Biochemist: What surface of the target does the binder cover?

Structural biologist: A largely nonpolar patch of helix, strands and loops on a pyridoxamine 5'-phosphate oxidase N-terminal domain-containing protein from Candidatus Nomurabacteria. Every structure and binding effect here is predicted by computation, not measured.

Biochemist: The target sequence is MFMDNKLLKEIITFLKGDKQKLCTVNTVTEDCKPESAFVYYTFDENLNIYFITRAGSRKYQNGLKNPNISFVTFTENPPKTLQLEGTLSVVTDPKAQRELFPELVTLATERNLVPPISQMDTSEVMFMKITPTWVRFGNFELGRNGDMFQEIKIKG

The starting binder, a 66-residue minibinder with three helices, is MKKDSKFIKKVRRKIRKVLKDESLTANEGIKKVFKILEKALKESKGNPRDFKKARDILKRLDFLVS

The predicted pose of the binder on its target:
Amino acid sequence: MFMDNKLLKEIITFLKGDKQKLCTVNTVTEDCKPESAFVYYTFDENLNIYFITRAGSRKYQNGLKNPNISFVTFTENPPKTLQLEGTLSVVTDPKAQRELFPELVTLATERNLVPPISQMDTSEVMFMKITPTWVRFGNFELGRNGDMFQEIKIKG
Amino acid sequence: MKKDSKFIKKVRRKIRKVLKDESLTANEGIKKVFKILEKALKESKGNPRDFKKARDILKRLDFLVS
């Protein structure tokens, strides 16, 4: 659990400032091959990452068999990035789902960006959580005058 | 900067009410949001601007759950 850590606060500020809330998540097939997908995400104060996907998706199916997952997002202005590795799990508690639902749906319904078209089955949506085990934050504003990258290893 | 029409503002209000409706499970809520947008697409066929906007919102919802 993160406490009043300066770097944690900087990462939270970065994630709050990411208006698109778009990232890649990267799962592993049974054959140990990487697979990447774009998702909308939200987060909490402990850097858990949340997204939703259909039960038939490769993201979900891969995660059932191998919960190792990575995440990356960035902004251009300011030029910053967050890389994160963690463990994927399903949010099964209906109360937790109800808290996440408005935040995630609002990303889709209140934005003006036009994403790719997809054909969807609306019958079963899975709420997913990435519990971080490692993060690396990049701030390219610092350039050669400071440490552009900072890492945190997270246990549990 | 383009502002939403009265029709689209009404659609967004319907969606926000679903998001706040605590009697719904998250899955029921998502299903209702899809239904609201599908209906909006049909109702806006005579207005190209509203039709395109409803379609774009529906596309983003499809992407969200993809």
């Amino acid at each position: 659990m993160f406490m009043d850590n300066k770097l944690l606060k900087e990462i939270i500020t970065f994630l709050k400032g990411d208006k698109q809330k778009l990232c890649t998540v990267n799962t592993v097939t049974e054959d140990c091959k990487p697979e990447s997908a774009f998702v909308y995400y939200t987060f909490d104060e402990n850097l858990n990452i949340y997204f939703i996907t259909r039960a038939g998706s490769r993201k979900y199916q891969n995660g059932l068999k191998n919960p190792n997952i990575s995440f990356v997002t960035f902004t251009e202005n300011p030029p910053k990035t967050l890389q994160l590795e963690g463990t994927l799990s399903v949010v099964t508690d209906p109360k937790a789902q109800r808290e996440l639902f408005p935040e995630l749906v609002t990303l889709a319904t209140e934005r003006n960006l036009v994403p790719p078209i997809s054909q969807m089955d609306t019958s079963e949506v899975m709420f997913m959580k990435i519990t971080p085990t490692w993060v690396r934050f990049g701030n390219f504003e610092l350039g050669r005058n400071g440490d552009m990258f900072q890492e945190i290893k997270i246990k549990g | 900067m383009k502002k939403d029409s009265k029709f689209i503002k009404k659609v967004r209000r319907k969606i926000r009410k679903v998001l706040k409706d605590e009697s719904l499970t998250a899955n029921e809520g998502i299903k209702k949001v899809f239904k609201i947008l599908e209906k909006a697409l049909k109702e806006s066929k005579g207005n190209p601007r509203d039709f395109k906007k409803a379609r774009d919102i529906l596309k983003r919802l499809d992407f969200l759950v993809s």

Each round alters the parent, the best binder so far. What does K59->G in helix 3 do?

Structural biologist: Predicted affinity is essentially unchanged, so the parent stays. The lysine only grazes target P115 and P116, and glycine grazes P115 and S118, so there seems little to lose.

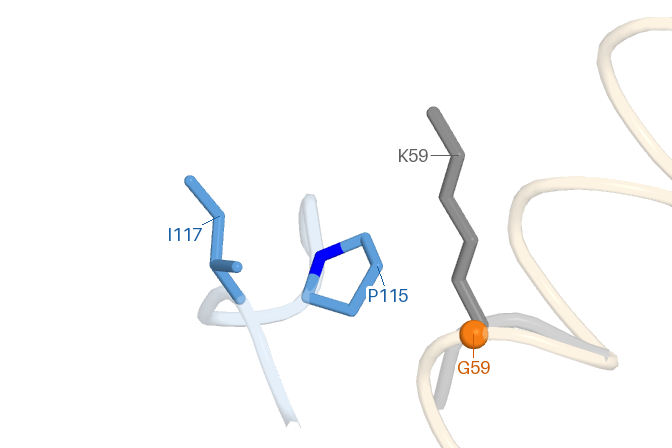
K59->G near target P115 and I117, with the old side chain gray, the new one orange and target residues blue. Each close-up shows one of several predicted models, with close polar atoms joined by dashes; the discussion ignores those that don't recur across predictions.

Biochemist: And K31->N with L64->F?

Structural biologist: The pair is predicted to destabilize the complex. K31 in helix 2 has no lasting target contact, whereas L64 in helix 3 nestles among target Y40, I52, L104, V105 and A108. A ring may fit poorly there, but the variant cannot be placed reliably.

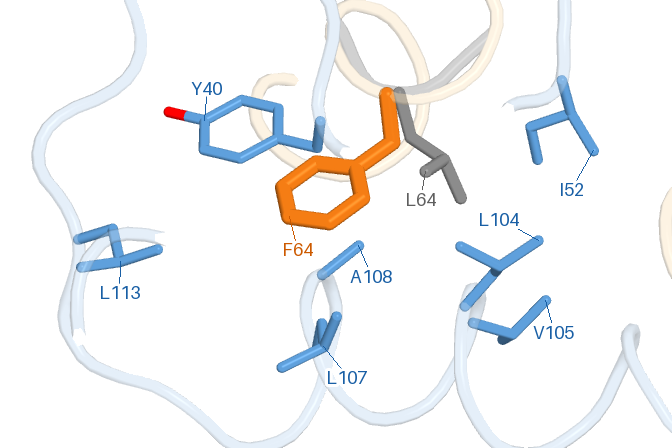
L64->F among target Y40, I52, L104, V105 and A108.

Biochemist: What about T25->E, in the loop before helix 2?

Structural biologist: It is level with the parent by the score. A faint touch on target R98 disappears, and the glutamate finds no partner. Binder N27 and K53 lose hydrogen bonds too, at no evident cost.

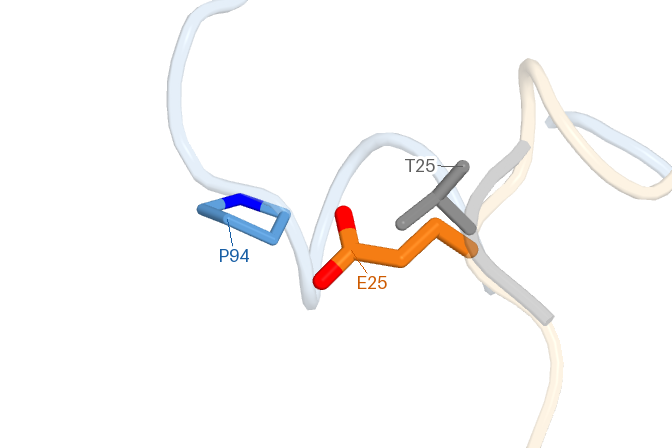
T25->E near target P94.

Biochemist: How do L61->F and V65->A fare in helix 3?

Structural biologist: Predicted affinity hardly moves. Phenylalanine rests against target V105 and A108, which leucine only brushed. Alanine keeps a backbone hydrogen bond to target R54 but gives up valine's packing against I52, R54 and V125. Gain and loss may cancel.

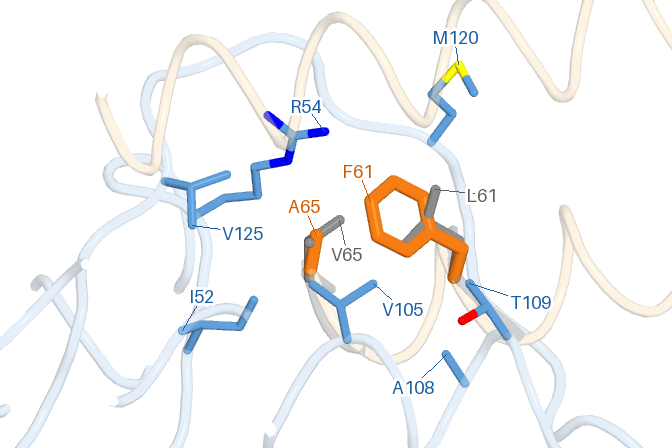
V65->A and L61->F with target I52, R54, V105, A108 and V125.

Biochemist: L24->V together with L64->Y?

Structural biologist: That is inferior by the score, with no dependable binding geometry. Loop residue L24 only skims target R98, so I suspect disruption of L64's nonpolar pocket, though the pair cannot establish that.

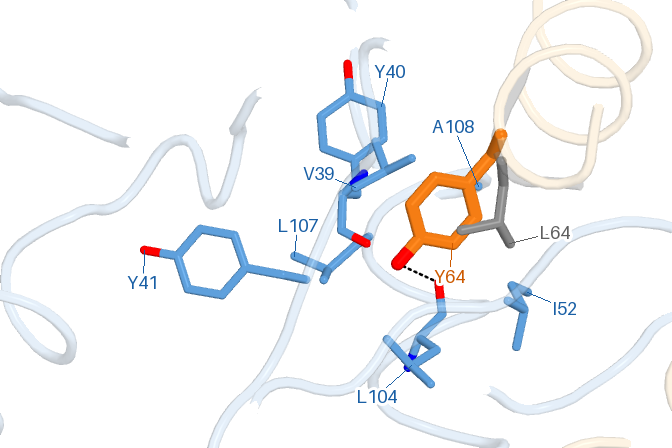
L64->Y beside target Y40, I52, L104 and A108.

Biochemist: What happens with F34->N and R60->L?

Structural biologist: The complex is predicted to be about as stable as before. Position 34 in helix 2 loses a marginal contact with target R54. In helix 3, R60 hydrogen-bonds to the backbone of target A108, R111 and L113; leucine instead leans on A108, L113 and P115, perhaps compensating with nonpolar contact.

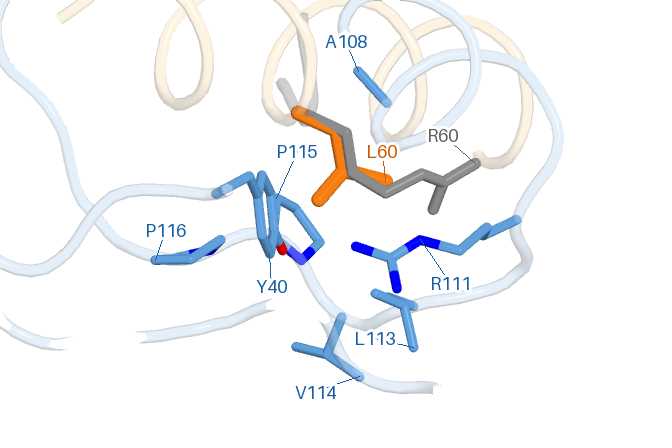
R60->L with target A108, R111, L113 and P115.

Biochemist: And I57->L with F63->L, both in helix 3?

Structural biologist: Predicted affinity is lower. In the parent, I57 lies against target T109, and F63 spans target L22, F38, Y40 and P116. Leucine might not cover that broad patch, but the variant's placement is uncertain and either substitution could be responsible.

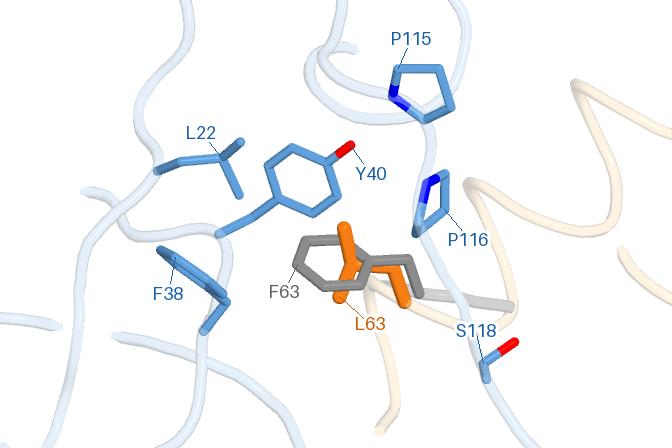
F63->L facing target L22, F38, Y40 and P116.

Biochemist: What of F34->T with L64->Y?

Structural biologist: Together they are predicted to destabilize the complex severely, and no trustworthy pose emerges. Besides disturbing the pocket around L64, this removes a large nonpolar side chain that may support the binder's fold, although F34->N was tolerated alongside R60->L.

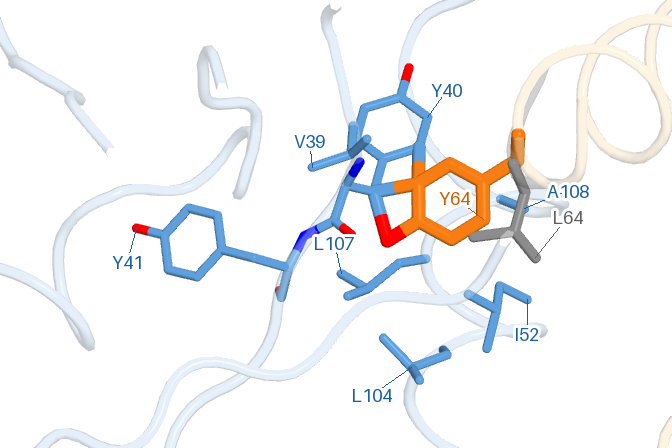
L64->Y with target V39, Y40, Y41 and I52.

Biochemist: D56->E and V65->I, in helix 3?

Structural biologist: Though conservative, they are inferior by the score. D56 has no persistent target contact, while V65 fits against target I52, R54 and V125. An extra carbon could crowd that spot, but without a reliable model this is a guess.

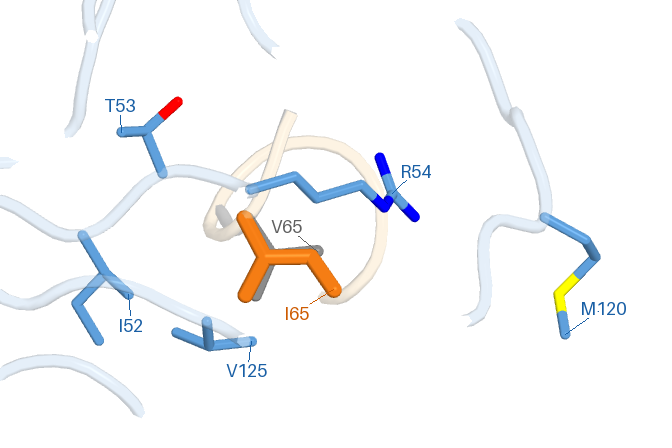
V65->I against target I52, R54 and V125.

Biochemist: What does L64->Y do alone?

Structural biologist: It lowers predicted affinity, so this substitution is enough to do harm. The new pose is unresolved, but I infer that the pocket between target Y40, I52 and the helix bearing L104 suits leucine better than a bulky ring with a hydroxyl.

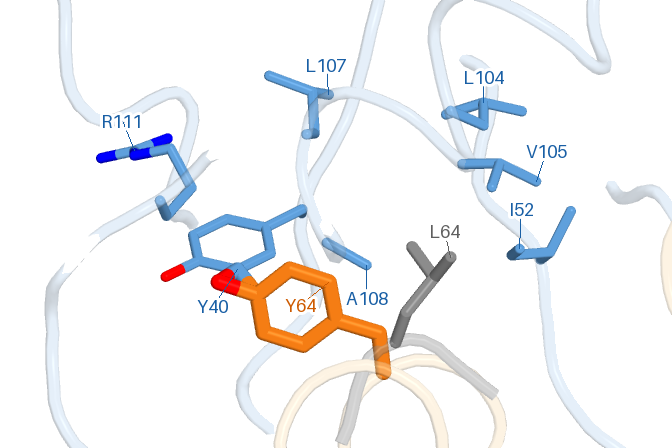
L64->Y with target Y40, I52, L104, V105 and A108.

Biochemist: And K20->V with L64->K?

Structural biologist: This is predicted to destabilize the complex, again leaving no credible pose. K20 in helix 1 merely brushes target R98. The likelier cause is position 64, since burying a charge in a nonpolar pocket is usually costly.

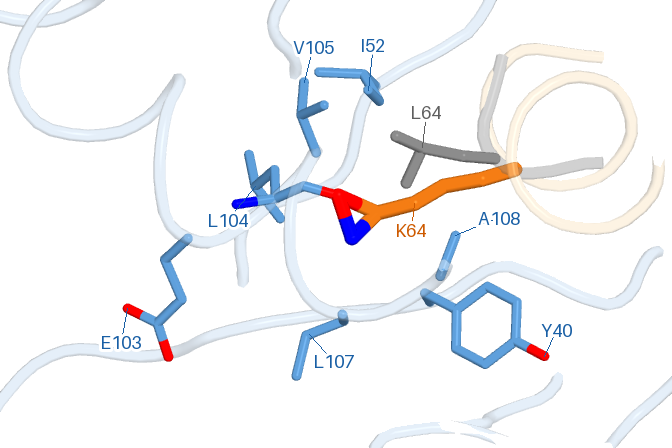
L64->K among target Y40, I52, L104 and A108.

Biochemist: What about R12->D in helix 1?

Structural biologist: By the score, it roughly ties with the parent. Arginine's salt bridge to target E110 and hydrogen bond to the T109 backbone vanish, as does binder R16's salt bridge to E110. Water probably competes for these interactions, leaving them worth little.

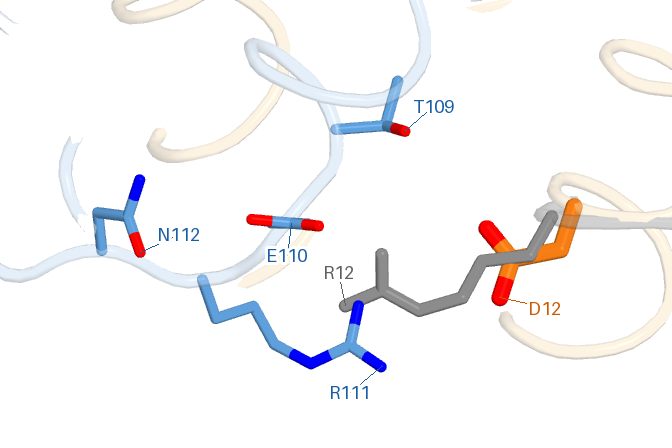
R12->D near target T109, E110 and N112.

Biochemist: And N27->L in helix 2?

Structural biologist: Predicted affinity is much higher, and this becomes the parent. Asparagine hydrogen-bonds to the backbone of target V125; leucine packs against that valine, while binder I30 loses its contact with it. Covering this nonpolar spot apparently pays better than the hydrogen bond.

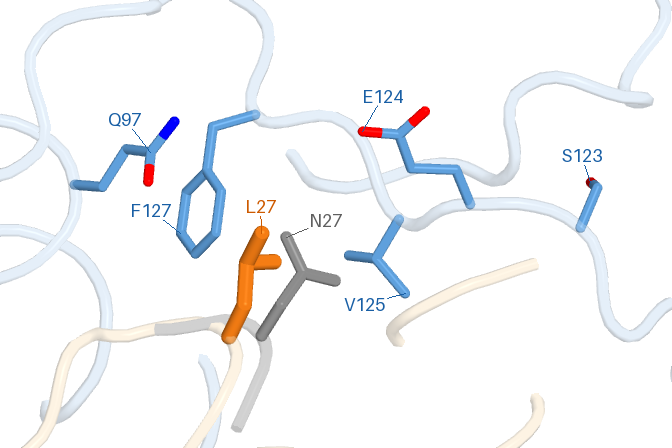
N27->L beside target V125 and F127.

Biochemist: On that parent, how do E22->Q and F34->W fare?

Structural biologist: They are inferior by the score. Loop position 22 still just grazes target R98. Tryptophan presses more fully against target R54, but binder F63 loses target P116. The larger ring may shift the binder, though neither substitution is isolated.

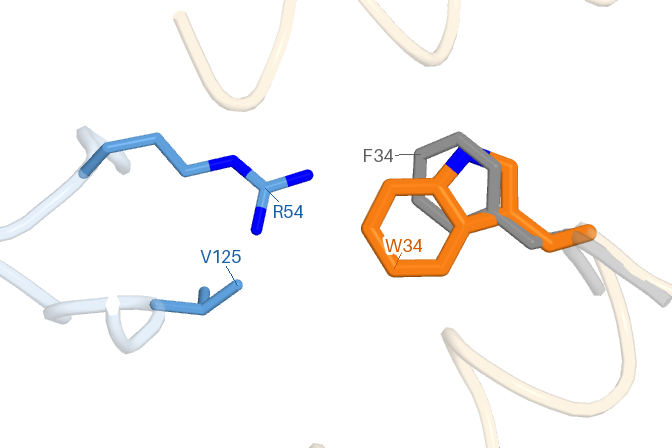
F34->W near target R54 and V125.

Biochemist: L19->M with R60->Y?

Structural biologist: Predicted affinity is far lower. Methionine in helix 1 keeps leucine's contacts with target R98, F101, P102 and V105. Tyrosine exchanges arginine's backbone hydrogen bonds for one to target Y40 and packs widely, including L113 through P116. These contacts don't explain the drop.

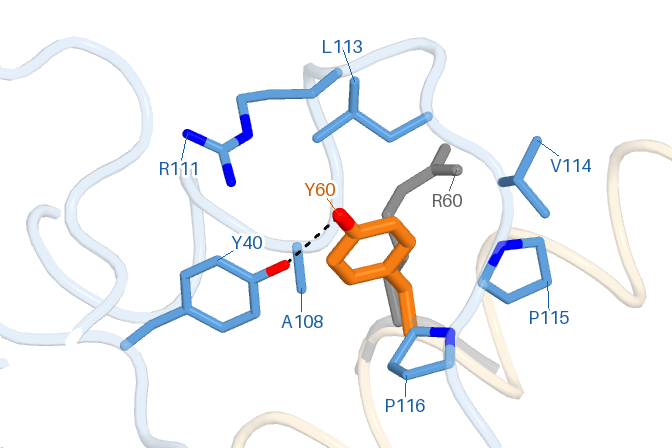
R60->Y with target Y40, A108 and L113 through P116.

Biochemist: What about R60->N with D62->K in helix 3?

Structural biologist: The pair is predicted to stabilize the complex, and both carry forward. Asparagine hydrogen-bonds to target Y40 and the A108 backbone, and sits against Y40, A108 and P115. Position 62 has no steady partner before or after. A compact polar residue may suit position 60, but the charge reversal could also contribute.

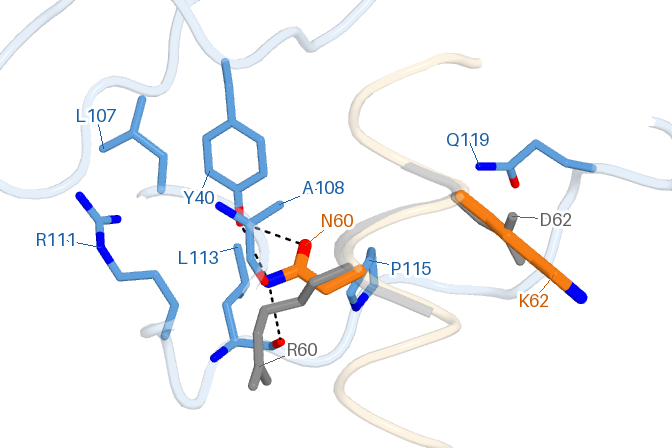
R60->N and D62->K with target Y40, A108, L113 and P115.

Biochemist: And I30->L in helix 2 with K59->G?

Structural biologist: That is superior by the score, so both are kept. Position 30 holds target F101 and trades F127 for V125, while position 59 remains peripheral. Elsewhere, binder D56 gains target P115, and N60 loses its bond to A108. K59->G alone was neutral on the starting binder, hinting that leucine's fit matters, though the parent now differs.

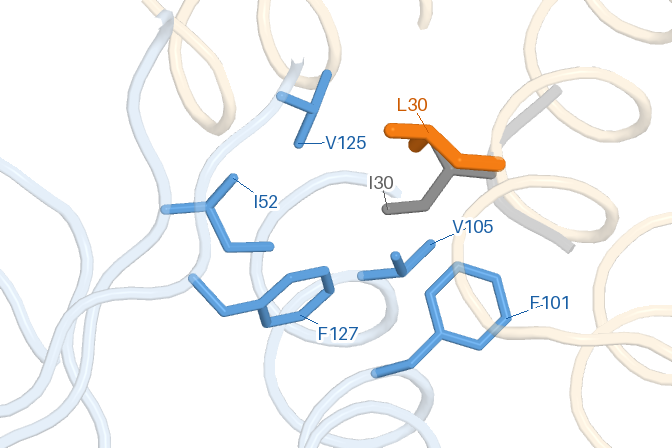
I30->L among target F101, V105, V125 and F127.

Biochemist: Which design is best overall?

Structural biologist: The one carrying N27->L, I30->L, K59->G, R60->N and D62->K. Its predicted affinity is far higher than the starting binder's, and its interface is modelled with confidence.

Its sequence is MKKDSKFIKKVRRKIRKVLKDESLTALEGLKKVFKILEKALKESKGNPRDFKKARDILGNLKFLVS

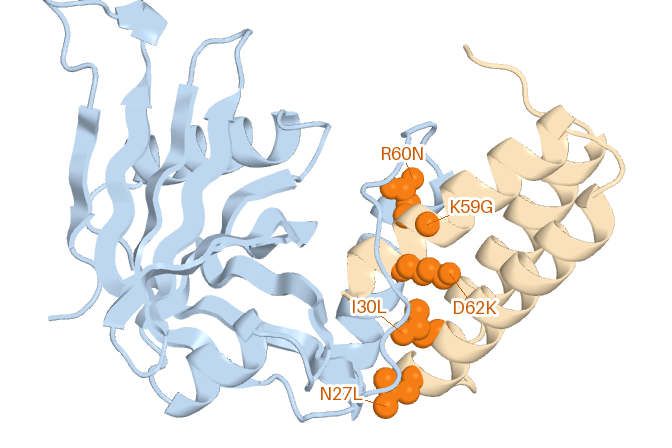
The final complex, with the target pale blue, the binder pale orange and side chains that differ from the start as orange spheres.

Biochemist: So what does this target want from a binder?

Structural biologist: The predictions favor well-fitted nonpolar side chains. Keep binder L64 in the pocket of target Y40, I52, L104, V105 and A108, and F63 across target L22, F38 and Y40. Leucine at 27, covering target V125, is the clearest gain, with binder L19, A26 and L30 gathered around target F101.

Binder V65 and S66 supply backbone hydrogen bonds around target R54. Asparagine at 60 is favored, at least alongside K62, while the charges at binder positions 12 and 59 look dispensable.

Avoid tyrosine at 64, and probably phenylalanine or lysine. Be wary of Y60, W34, L63 and I65, each seen only in an inferior pair. Extra contacts alone do not ensure higher predicted affinity.